# Antibody side chains at the surface of an Asp23 family protein

The target is an Asp23 family protein from Actinomycetes, or possibly one domain of it. Its site combines one face of a helix, rich in alanine and leucine, with neighboring loops and strands that carry charged residues.

Target sequence: MTSAPEPDRAERLAALVLAVPDVADLHGGQFGEVATYLPGRRVSGISLTEDACAVHISVRYPANVVEVAARVRAALAAELAVPVHVTVEDVRSEGHPR

Starting antibody Fv: VH: QVQLQESGPGLVKPSETLSLTCTVSGFTYKYPQDHWVRQAPGKGLEWLGVIVGGWVTKYNTPFTSRLTISVDTSKNQFSLKLSSVTAADTAVYYCARSRRPDDYHWGQGTLVTVSS VL: EIVLTQSPDFQSVTPKEKVTITCRASQSVGTNLHWYQQKPDQSPKLLIKHATTLESGIPSRFSGSGSGTDFTLTINSLEAEDAATYYCQQDYSWPLTFGQGTKLEIK

The predicted pose of the binder on its target:
Amino acid sequence: MTSAPEPDRAERLAALVLAVPDVADLHGGQFGEVATYLPGRRVSGISLTEDACAVHISVRYPANVVEVAARVRAALAAELAVPVHVTVEDVRSEGHPR
Amino acid sequence: QVQLQESGPGLVKPSETLSLTCTVSGFTYKYPQDHWVRQAPGKGLEWLGVIVGGWVTKYNTPFTSRLTISVDTSKNQFSLKLSSVTAADTAVYYCARSRRPDDYHWGQGTLVTVSS
Amino acid sequence: EIVLTQSPDFQSVTPKEKVTITCRASQSVGTNLHWYQQKPDQSPKLLIKHATTLESGIPSRFSGSGSGTDFTLTINSLEAEDAATYYCQQDYSWPLTFGQGTKLEIK
Repeated sequence: MTSAPEPDRAERLAALVLAVPDVADLHGGQFGEVATYLPGRRVSGISLTEDACAVHISVRYPANVVEVAARVRAALAAELAVPVHVTVEDVRSEGHPR
Repeated sequence: QVQLQESGPGLVKPSETLSLTCTVSGFTYKYPQDHWVRQAPGKGLEWLGVIVGGWVTKYNTPFTSRLTISVDTSKNQFSLKLSSVTAADTAVYYCARSRRPDDYHWGQGTLVTVSS
Repeated sequence: EIVLTQSPDFQSVTPKEKVTITCRASQSVGTNLHWYQQKPDQSPKLLIKHATTLESGIPSRFSGSGSGTDFTLTINSLEAEDAATYYCQQDYSWPLTFGQGTKLEIK
């Protein structure tokens, strides 16, 4: 018997987002406002309600931001019954912060 | 510094399940990408699959029915099970861990021979 | 699935000469193309990431170029220790794929 503790749905969605090539990171929004709050922790960049899922990301330069966003949307849509809204907040170069 | 080490039986009988474990030391990512890659003798590298964050798996198409990748986060280990093996599954098996596309660390590899 | 085709499969080369290995992708991978070196009985070693970025500790005689579908690994002045098999690898989309390899030998 090898079951691990079940992660929250938001944590599973975060892993799916980070598995998409050229996603640099999840992004909590300009003021950290995009998150899912759990007991004792939070998942930045994912806001899931009964009406929609909002996902905010940063993208690796020089990837096509429209293309990466579409791939993130497709990856999450396979797991959710609600619309998925993806926002690219930032484009980041490896070795160049910001 | 990250170190990865493969372990498991070097000999597996045909039709049985090949089972390997990769032990990682040095650090832990919140959402690591944990890969398995193999190389048949004299052949090129073949990607088998990945588990991301301990939960999201992607398998190479020929292996979708036979391959399971899993994680034991308490031991910083991830594992490979390949069922119904044949002589064609004889290879050196490598584990690898990456954070995102910019950081790949490889194990030393372990030879698994499928033979009666 | 994205197929990577390397050229040549094999090349025998003289030290100090310039070596060029190509990798062609069956569809665009942007800059998500990496180059590995593998010596006998060793694990693959990353040389170039994201088409052009030299990995830390790799000699500057190695360089990479290209984007989209056509990529090149160049060894400007070959040294004896560069005899190895070289692979390109893409991580633009799942499944990850490798080229078939290019074996370099010293004359």

VH and VL residues belong to the antibody, and numbering runs sequentially along each chain. Every structure and every gain, loss or tie described here is computed, not measured. Each candidate makes one change to the parent sequence, meaning the best design so far, and is compared with it.

## The charged patch and the helix beside it

What does VH R100N do in CDR-H3, where arginine forms a salt bridge with target Asp25 and a hydrogen bond to the Ala24 backbone? It is predicted to be strongly deleterious, and the antibody cannot be placed reliably. Asparagine probably lacks the reach and charge for these contacts.

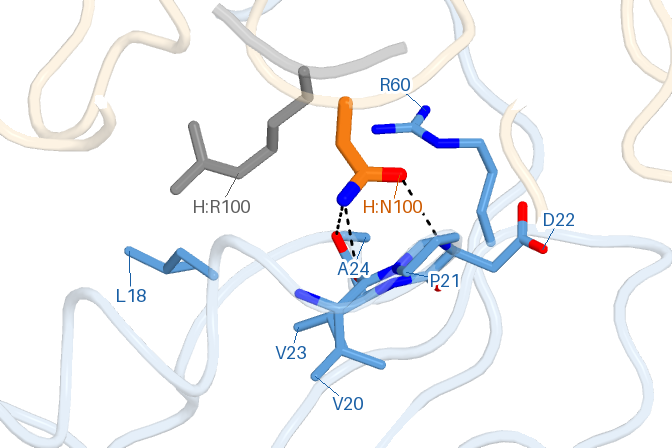
VH R100N is shown near target Asp22, Val23 and Ala24, with the old side chain gray, the new one orange and target residues blue. Dashes in these pictures mark polar contacts in a single prediction; a bond that most other predictions lack is treated as absent in the text.

How does VL K49D fare, at a framework lysine that only grazes target Glu94? It scores far below the parent sequence and yields no dependable complex. Replacing a positive charge with a negative one beside Glu94 may create repulsion, even where direct contact is slight.

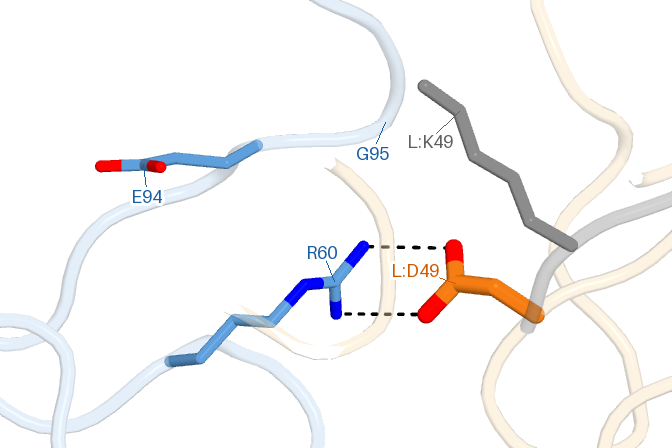
VL K49D is shown with target Arg60, Glu94 and Gly95.

What follows from VL N32S, which replaces a CDR-L1 asparagine hydrogen-bonded to target Asp22 and Arg60? The change is computed to be highly unfavorable, leaving the binding mode uncertain. An amide can donate and accept hydrogen bonds at once, and serine is probably too short to bridge both partners.

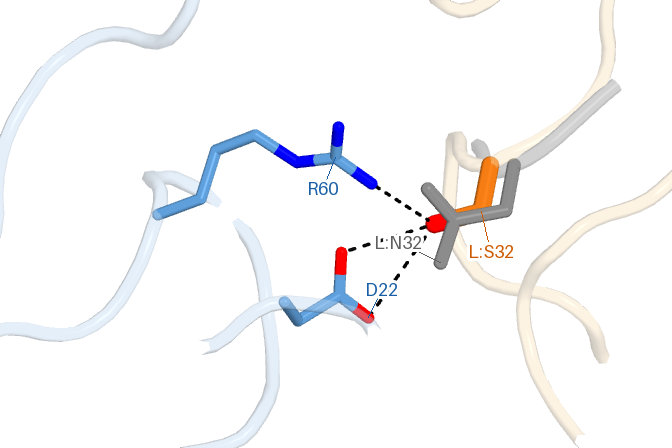
VL N32S is shown with target Asp22 and Arg60.

VH Tyr31 in CDR-H1 rests on Ala14, Ala15 and Leu18 of the target helix, so what does Y31L do? It scores far below the parent sequence, with no trustworthy arrangement of the chains. Leucine is hydrophobic, but may not cover this surface as a broad ring does.

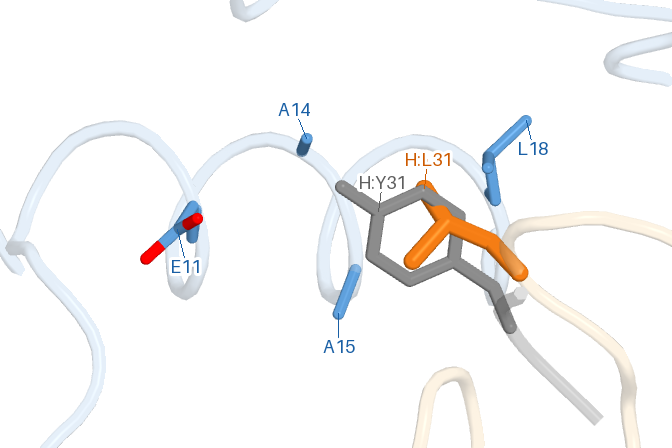
VH Y31L is shown with target Ala14, Ala15 and Leu18.

What about VL H50D in CDR-L2, where histidine lies against target Arg60 and hydrogen-bonds to Glu94? It is predicted to be strongly deleterious, and no clear docking emerges. Aspartate might attract Arg60, but it removes the ring and probably repels Glu94.

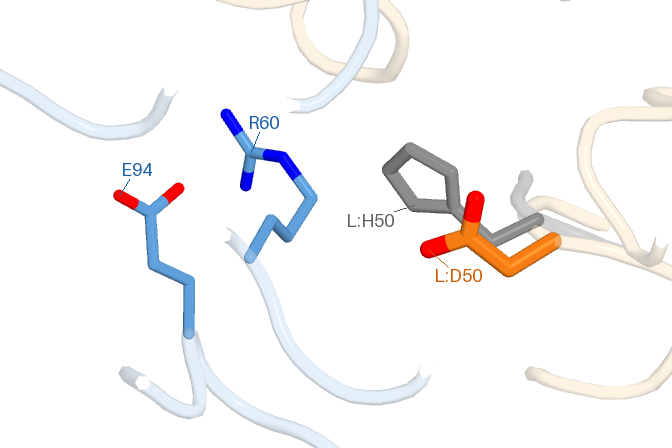
VL H50D is shown with target Arg60 and Glu94.

How does VH R100G compare, removing the side chain that reaches target Ala24 and Asp25? It is computed to be highly unfavorable, and the complex is again poorly defined. Together with the asparagine result, this suggests that arginine's length or charge matters here. Glycine may also loosen the loop.

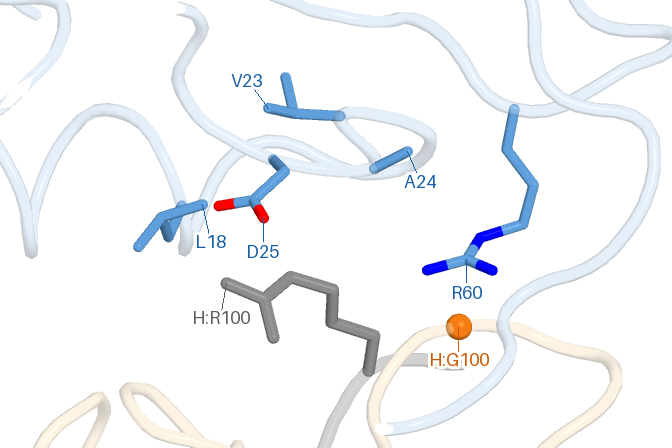
VH R100G is shown with target Ala24, Asp25 and Arg60.

## The two ends of the helix

What happens with VH W55I, at a CDR-H2 tryptophan that leans on target Pro7? It is predicted to be beneficial and enters the parent sequence. Isoleucine keeps Pro7 and adds packing against target Glu11 and Arg12. In this background, it may settle more readily against the hydrocarbon stems of those charged residues.

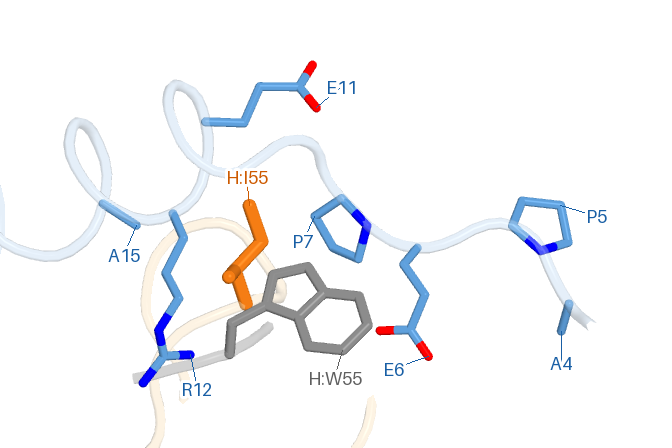
VH W55I is shown with target Pro7, Glu11 and Arg12.

VL Asp91 in CDR-L3 just brushes target Pro21, so how does D91L fare? It scores below the parent sequence. Leucine makes the same marginal contact, so the target contacts do not explain the loss.

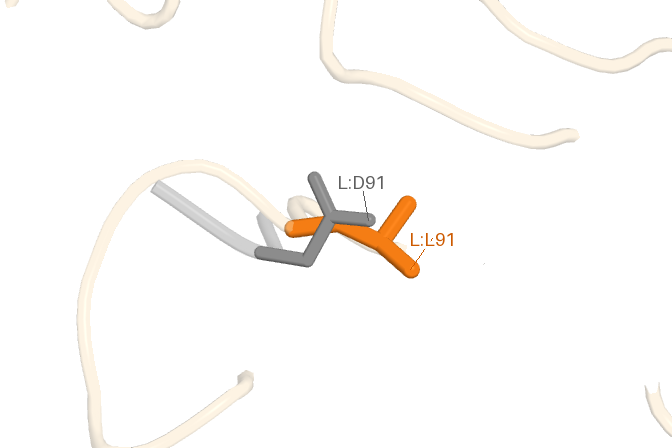
VL D91L is shown with no target residue near enough to draw.

What does VH Q33F do in CDR-H1, where glutamine hydrogen-bonds to the backbone of target Leu18? It is computed to be favorable and is carried forward. Phenylalanine covers target Leu18 and Ala19, while VH Val52 gives up its Ala19 contact. Burying this nonpolar patch seems to be worth more than the hydrogen bond.

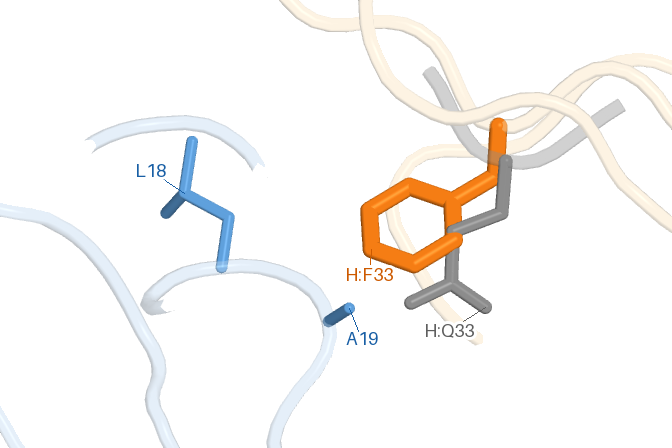
VH Q33F is shown with target Leu18 and Ala19.

With VH Ile55 now touching target Pro7, Glu11, Arg12 and Ala15, what is the effect of I55Q? It is predicted to be deleterious. Glutamine loses Pro7, although it keeps the other contacts and its backbone hydrogen-bonds to Arg12. A polar amide probably suits this packing role less well than a hydrophobic group.

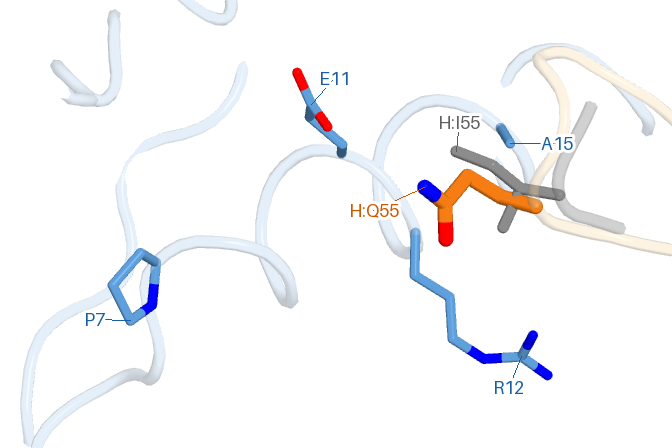
VH I55Q is shown with target Pro7, Glu11, Arg12 and Ala15.

## Around target Ala19 and Pro21

VL Tyr92 in CDR-L3 hydrogen-bonds to target Glu67 and Arg71 in the starting design, but now only skims Pro21 and Arg71. How does Y92G fare? It scores above the parent sequence and is kept. Glycine hardly meets Pro21, and VH Ile55 loses target Ala15. These contacts do not account for the gain, which might come from greater backbone freedom.

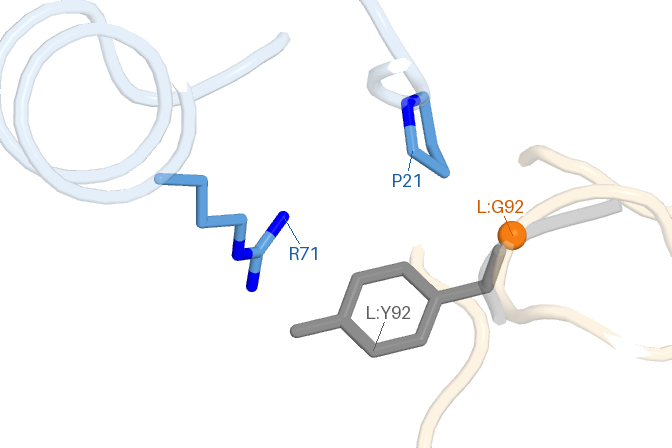
VL Y92G is shown with target Pro21 and Arg71.

What does VL G92V do at this glycine on the edge of target Pro21? It is computed to be highly unfavorable. Valine lightly touches target Pro21, Asp22 and Arg60. VL Asn32 loses its hydrogen bond to Asp22 and packs against Arg60, which VL His50 no longer does. VH Phe33 loses target Ala19, while VH Ile55 regains Ala15. A side chain that branches so near the backbone may crowd the neighboring polar network.

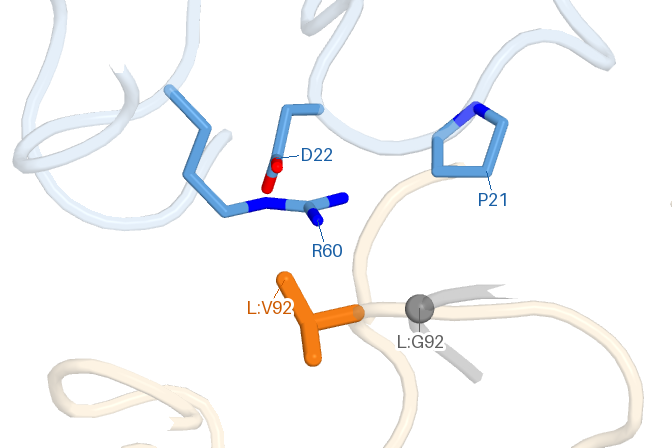
VL G92V is shown with target Pro21, Asp22 and Arg60.

How does VH V52L fare in CDR-H2, where valine sits on target Ala15? It scores far below the parent sequence. Leucine extends its contacts to target Leu18 and Ala19, and VH Ile55 picks up Ala15, but VL Trp94 stops packing against Ala19. The larger residue may intrude on its neighbors' space, so more contact need not mean a better fit.

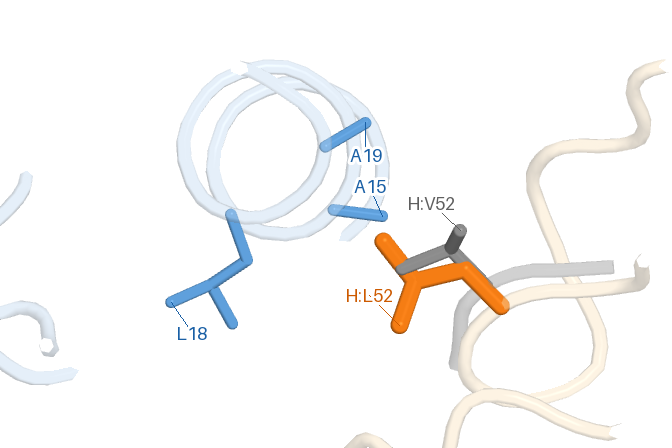
VH V52L is shown with target Ala15, Leu18 and Ala19.

## The flanks and center of the site

What comes of VL T31V, at a CDR-L1 threonine hydrogen-bonded to target Arg60? It is predicted to be neutral, and threonine stays. Valine gives up the bond and rests against target Pro62, plausibly an even exchange.

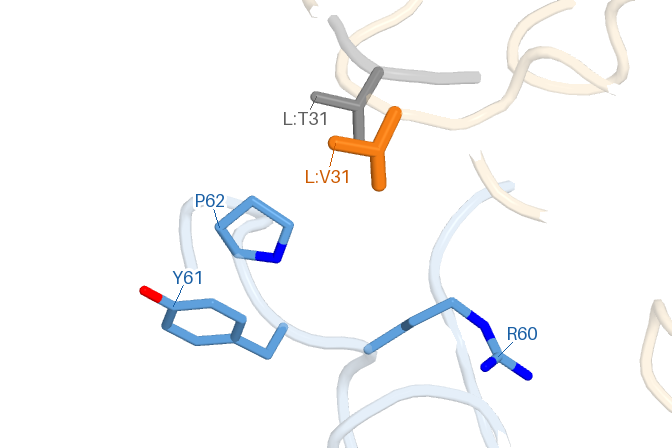
VL T31V is shown with target Arg60, Tyr61 and Pro62.

VH Arg99 in CDR-H3 now forms a salt bridge with target Asp25, so what does R99K do? It scores about level with the parent sequence and is not adopted. Lysine has no persistent target contact. Either this bridge contributes little, or a positive charge nearby is enough.

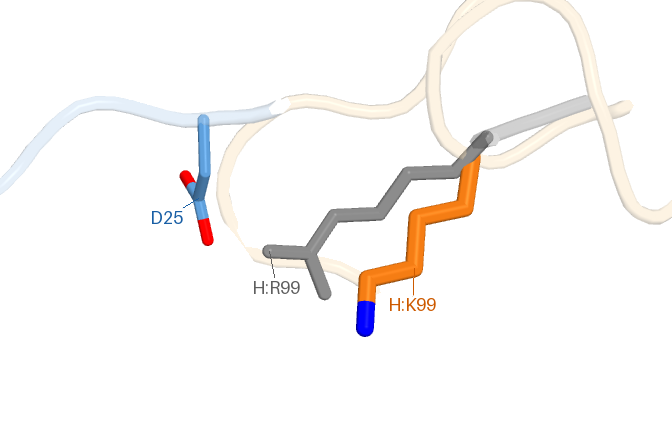
VH R99K is shown with target Asp25.

What happens when VH I55W restores tryptophan where isoleucine meets target Pro7, Glu11 and Arg12? The change is predicted to be neutral, and isoleucine remains. Tryptophan now lies against target Asp8, Glu11, Arg12 and Ala15. VH Tyr31 gains a hydrogen bond to Glu11, while VL Trp94 loses its packing against target Ala19. Isoleucine's earlier advantage therefore seems to depend on the rest of the sequence.

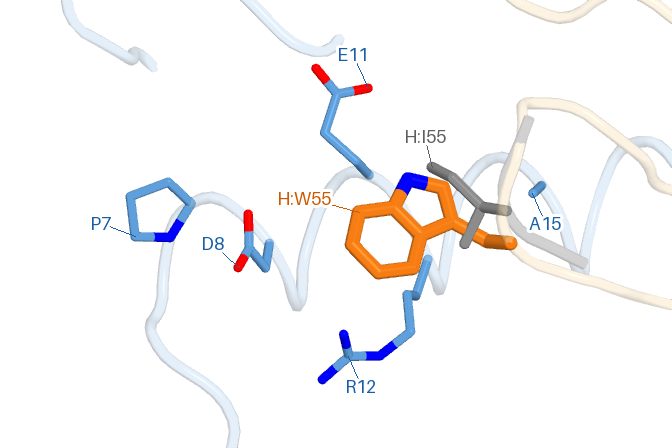
VH I55W is shown with target Pro7, Asp8, Glu11, Arg12 and Ala15.

How does VL H50E fare, given that histidine contacts target Arg60 and Glu94 and hydrogen-bonds to the latter? It is computed to be unfavorable. Glutamate forms a salt bridge with Arg60 but loses Glu94, and VL Trp94 no longer lies against target Ala19. As with aspartate, an acid probably suits only one of these oppositely charged neighbors.

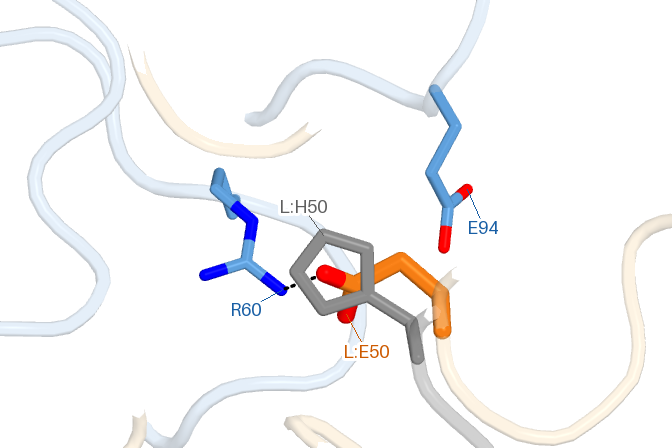
VL H50E is shown with target Arg60 and Glu94.

What does VL W94I do in CDR-L3, where tryptophan covers target Ala19 and hydrogen-bonds to its backbone? It is predicted to be strongly deleterious. Isoleucine finds no lasting contact, although VH Ile55 regains target Ala15. The likely reason is that isoleucine has neither the indole's reach nor its NH donor.

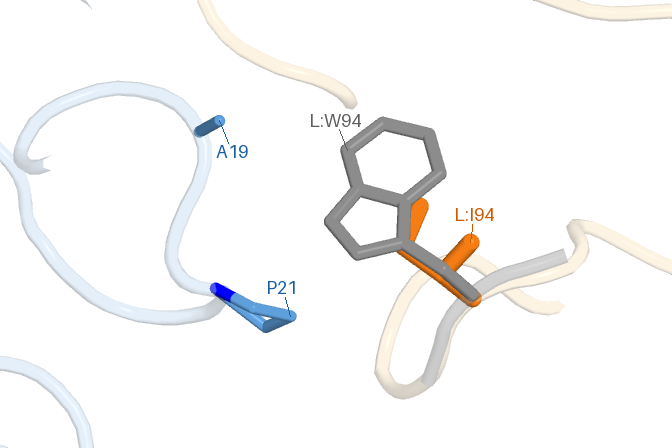
VL W94I is shown with target Ala19 and Pro21.

## The interface as a whole

The best design carries VH W55I, VH Q33F and VL Y92G. It scores far above the starting design, and its interface is predicted with confidence.

Final sequence: VH: QVQLQESGPGLVKPSETLSLTCTVSGFTYKYPFDHWVRQAPGKGLEWLGVIVGGIVTKYNTPFTSRLTISVDTSKNQFSLKLSSVTAADTAVYYCARSRRPDDYHWGQGTLVTVSS VL: EIVLTQSPDFQSVTPKEKVTITCRASQSVGTNLHWYQQKPDQSPKLLIKHATTLESGIPSRFSGSGSGTDFTLTINSLEAEDAATYYCQQDGSWPLTFGQGTKLEIK

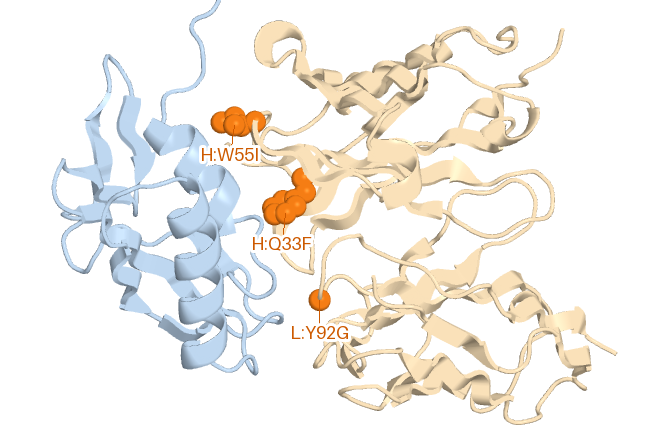
The final complex is shown with the target pale blue, the antibody pale orange and the side chains that differ from the start as orange spheres.

Along the target helix, the predictions favor hydrophobic side chains of well-matched size: aromatic rings at VH 31 and 33, a compact valine at VH 52, and isoleucine or tryptophan at VH 55. Tryptophan at VL 94 supplies both packing and a hydrogen bond at target Ala19.

At the charged patch, they favor residues that can serve two partners, with VL Asn32 between target Asp22 and Arg60, and VL His50 between Arg60 and Glu94. Arginine is preferred at VH 100, although it is tested only in the starting design. In the final model it sits near the like-charged target Arg92, and VH Arg99 holds the salt bridge to Asp25.

Aspartate at VL 91 and glycine at VL 92 are preferred despite minimal contact, while valine at VL 31 and lysine at VH 99 are tolerated. The predictions disfavor acids at VL 49 and 50, glutamine at VH 55, leucine at VH 52, valine at VL 92, and aliphatic replacements for the rings at VH 31 and VL 94.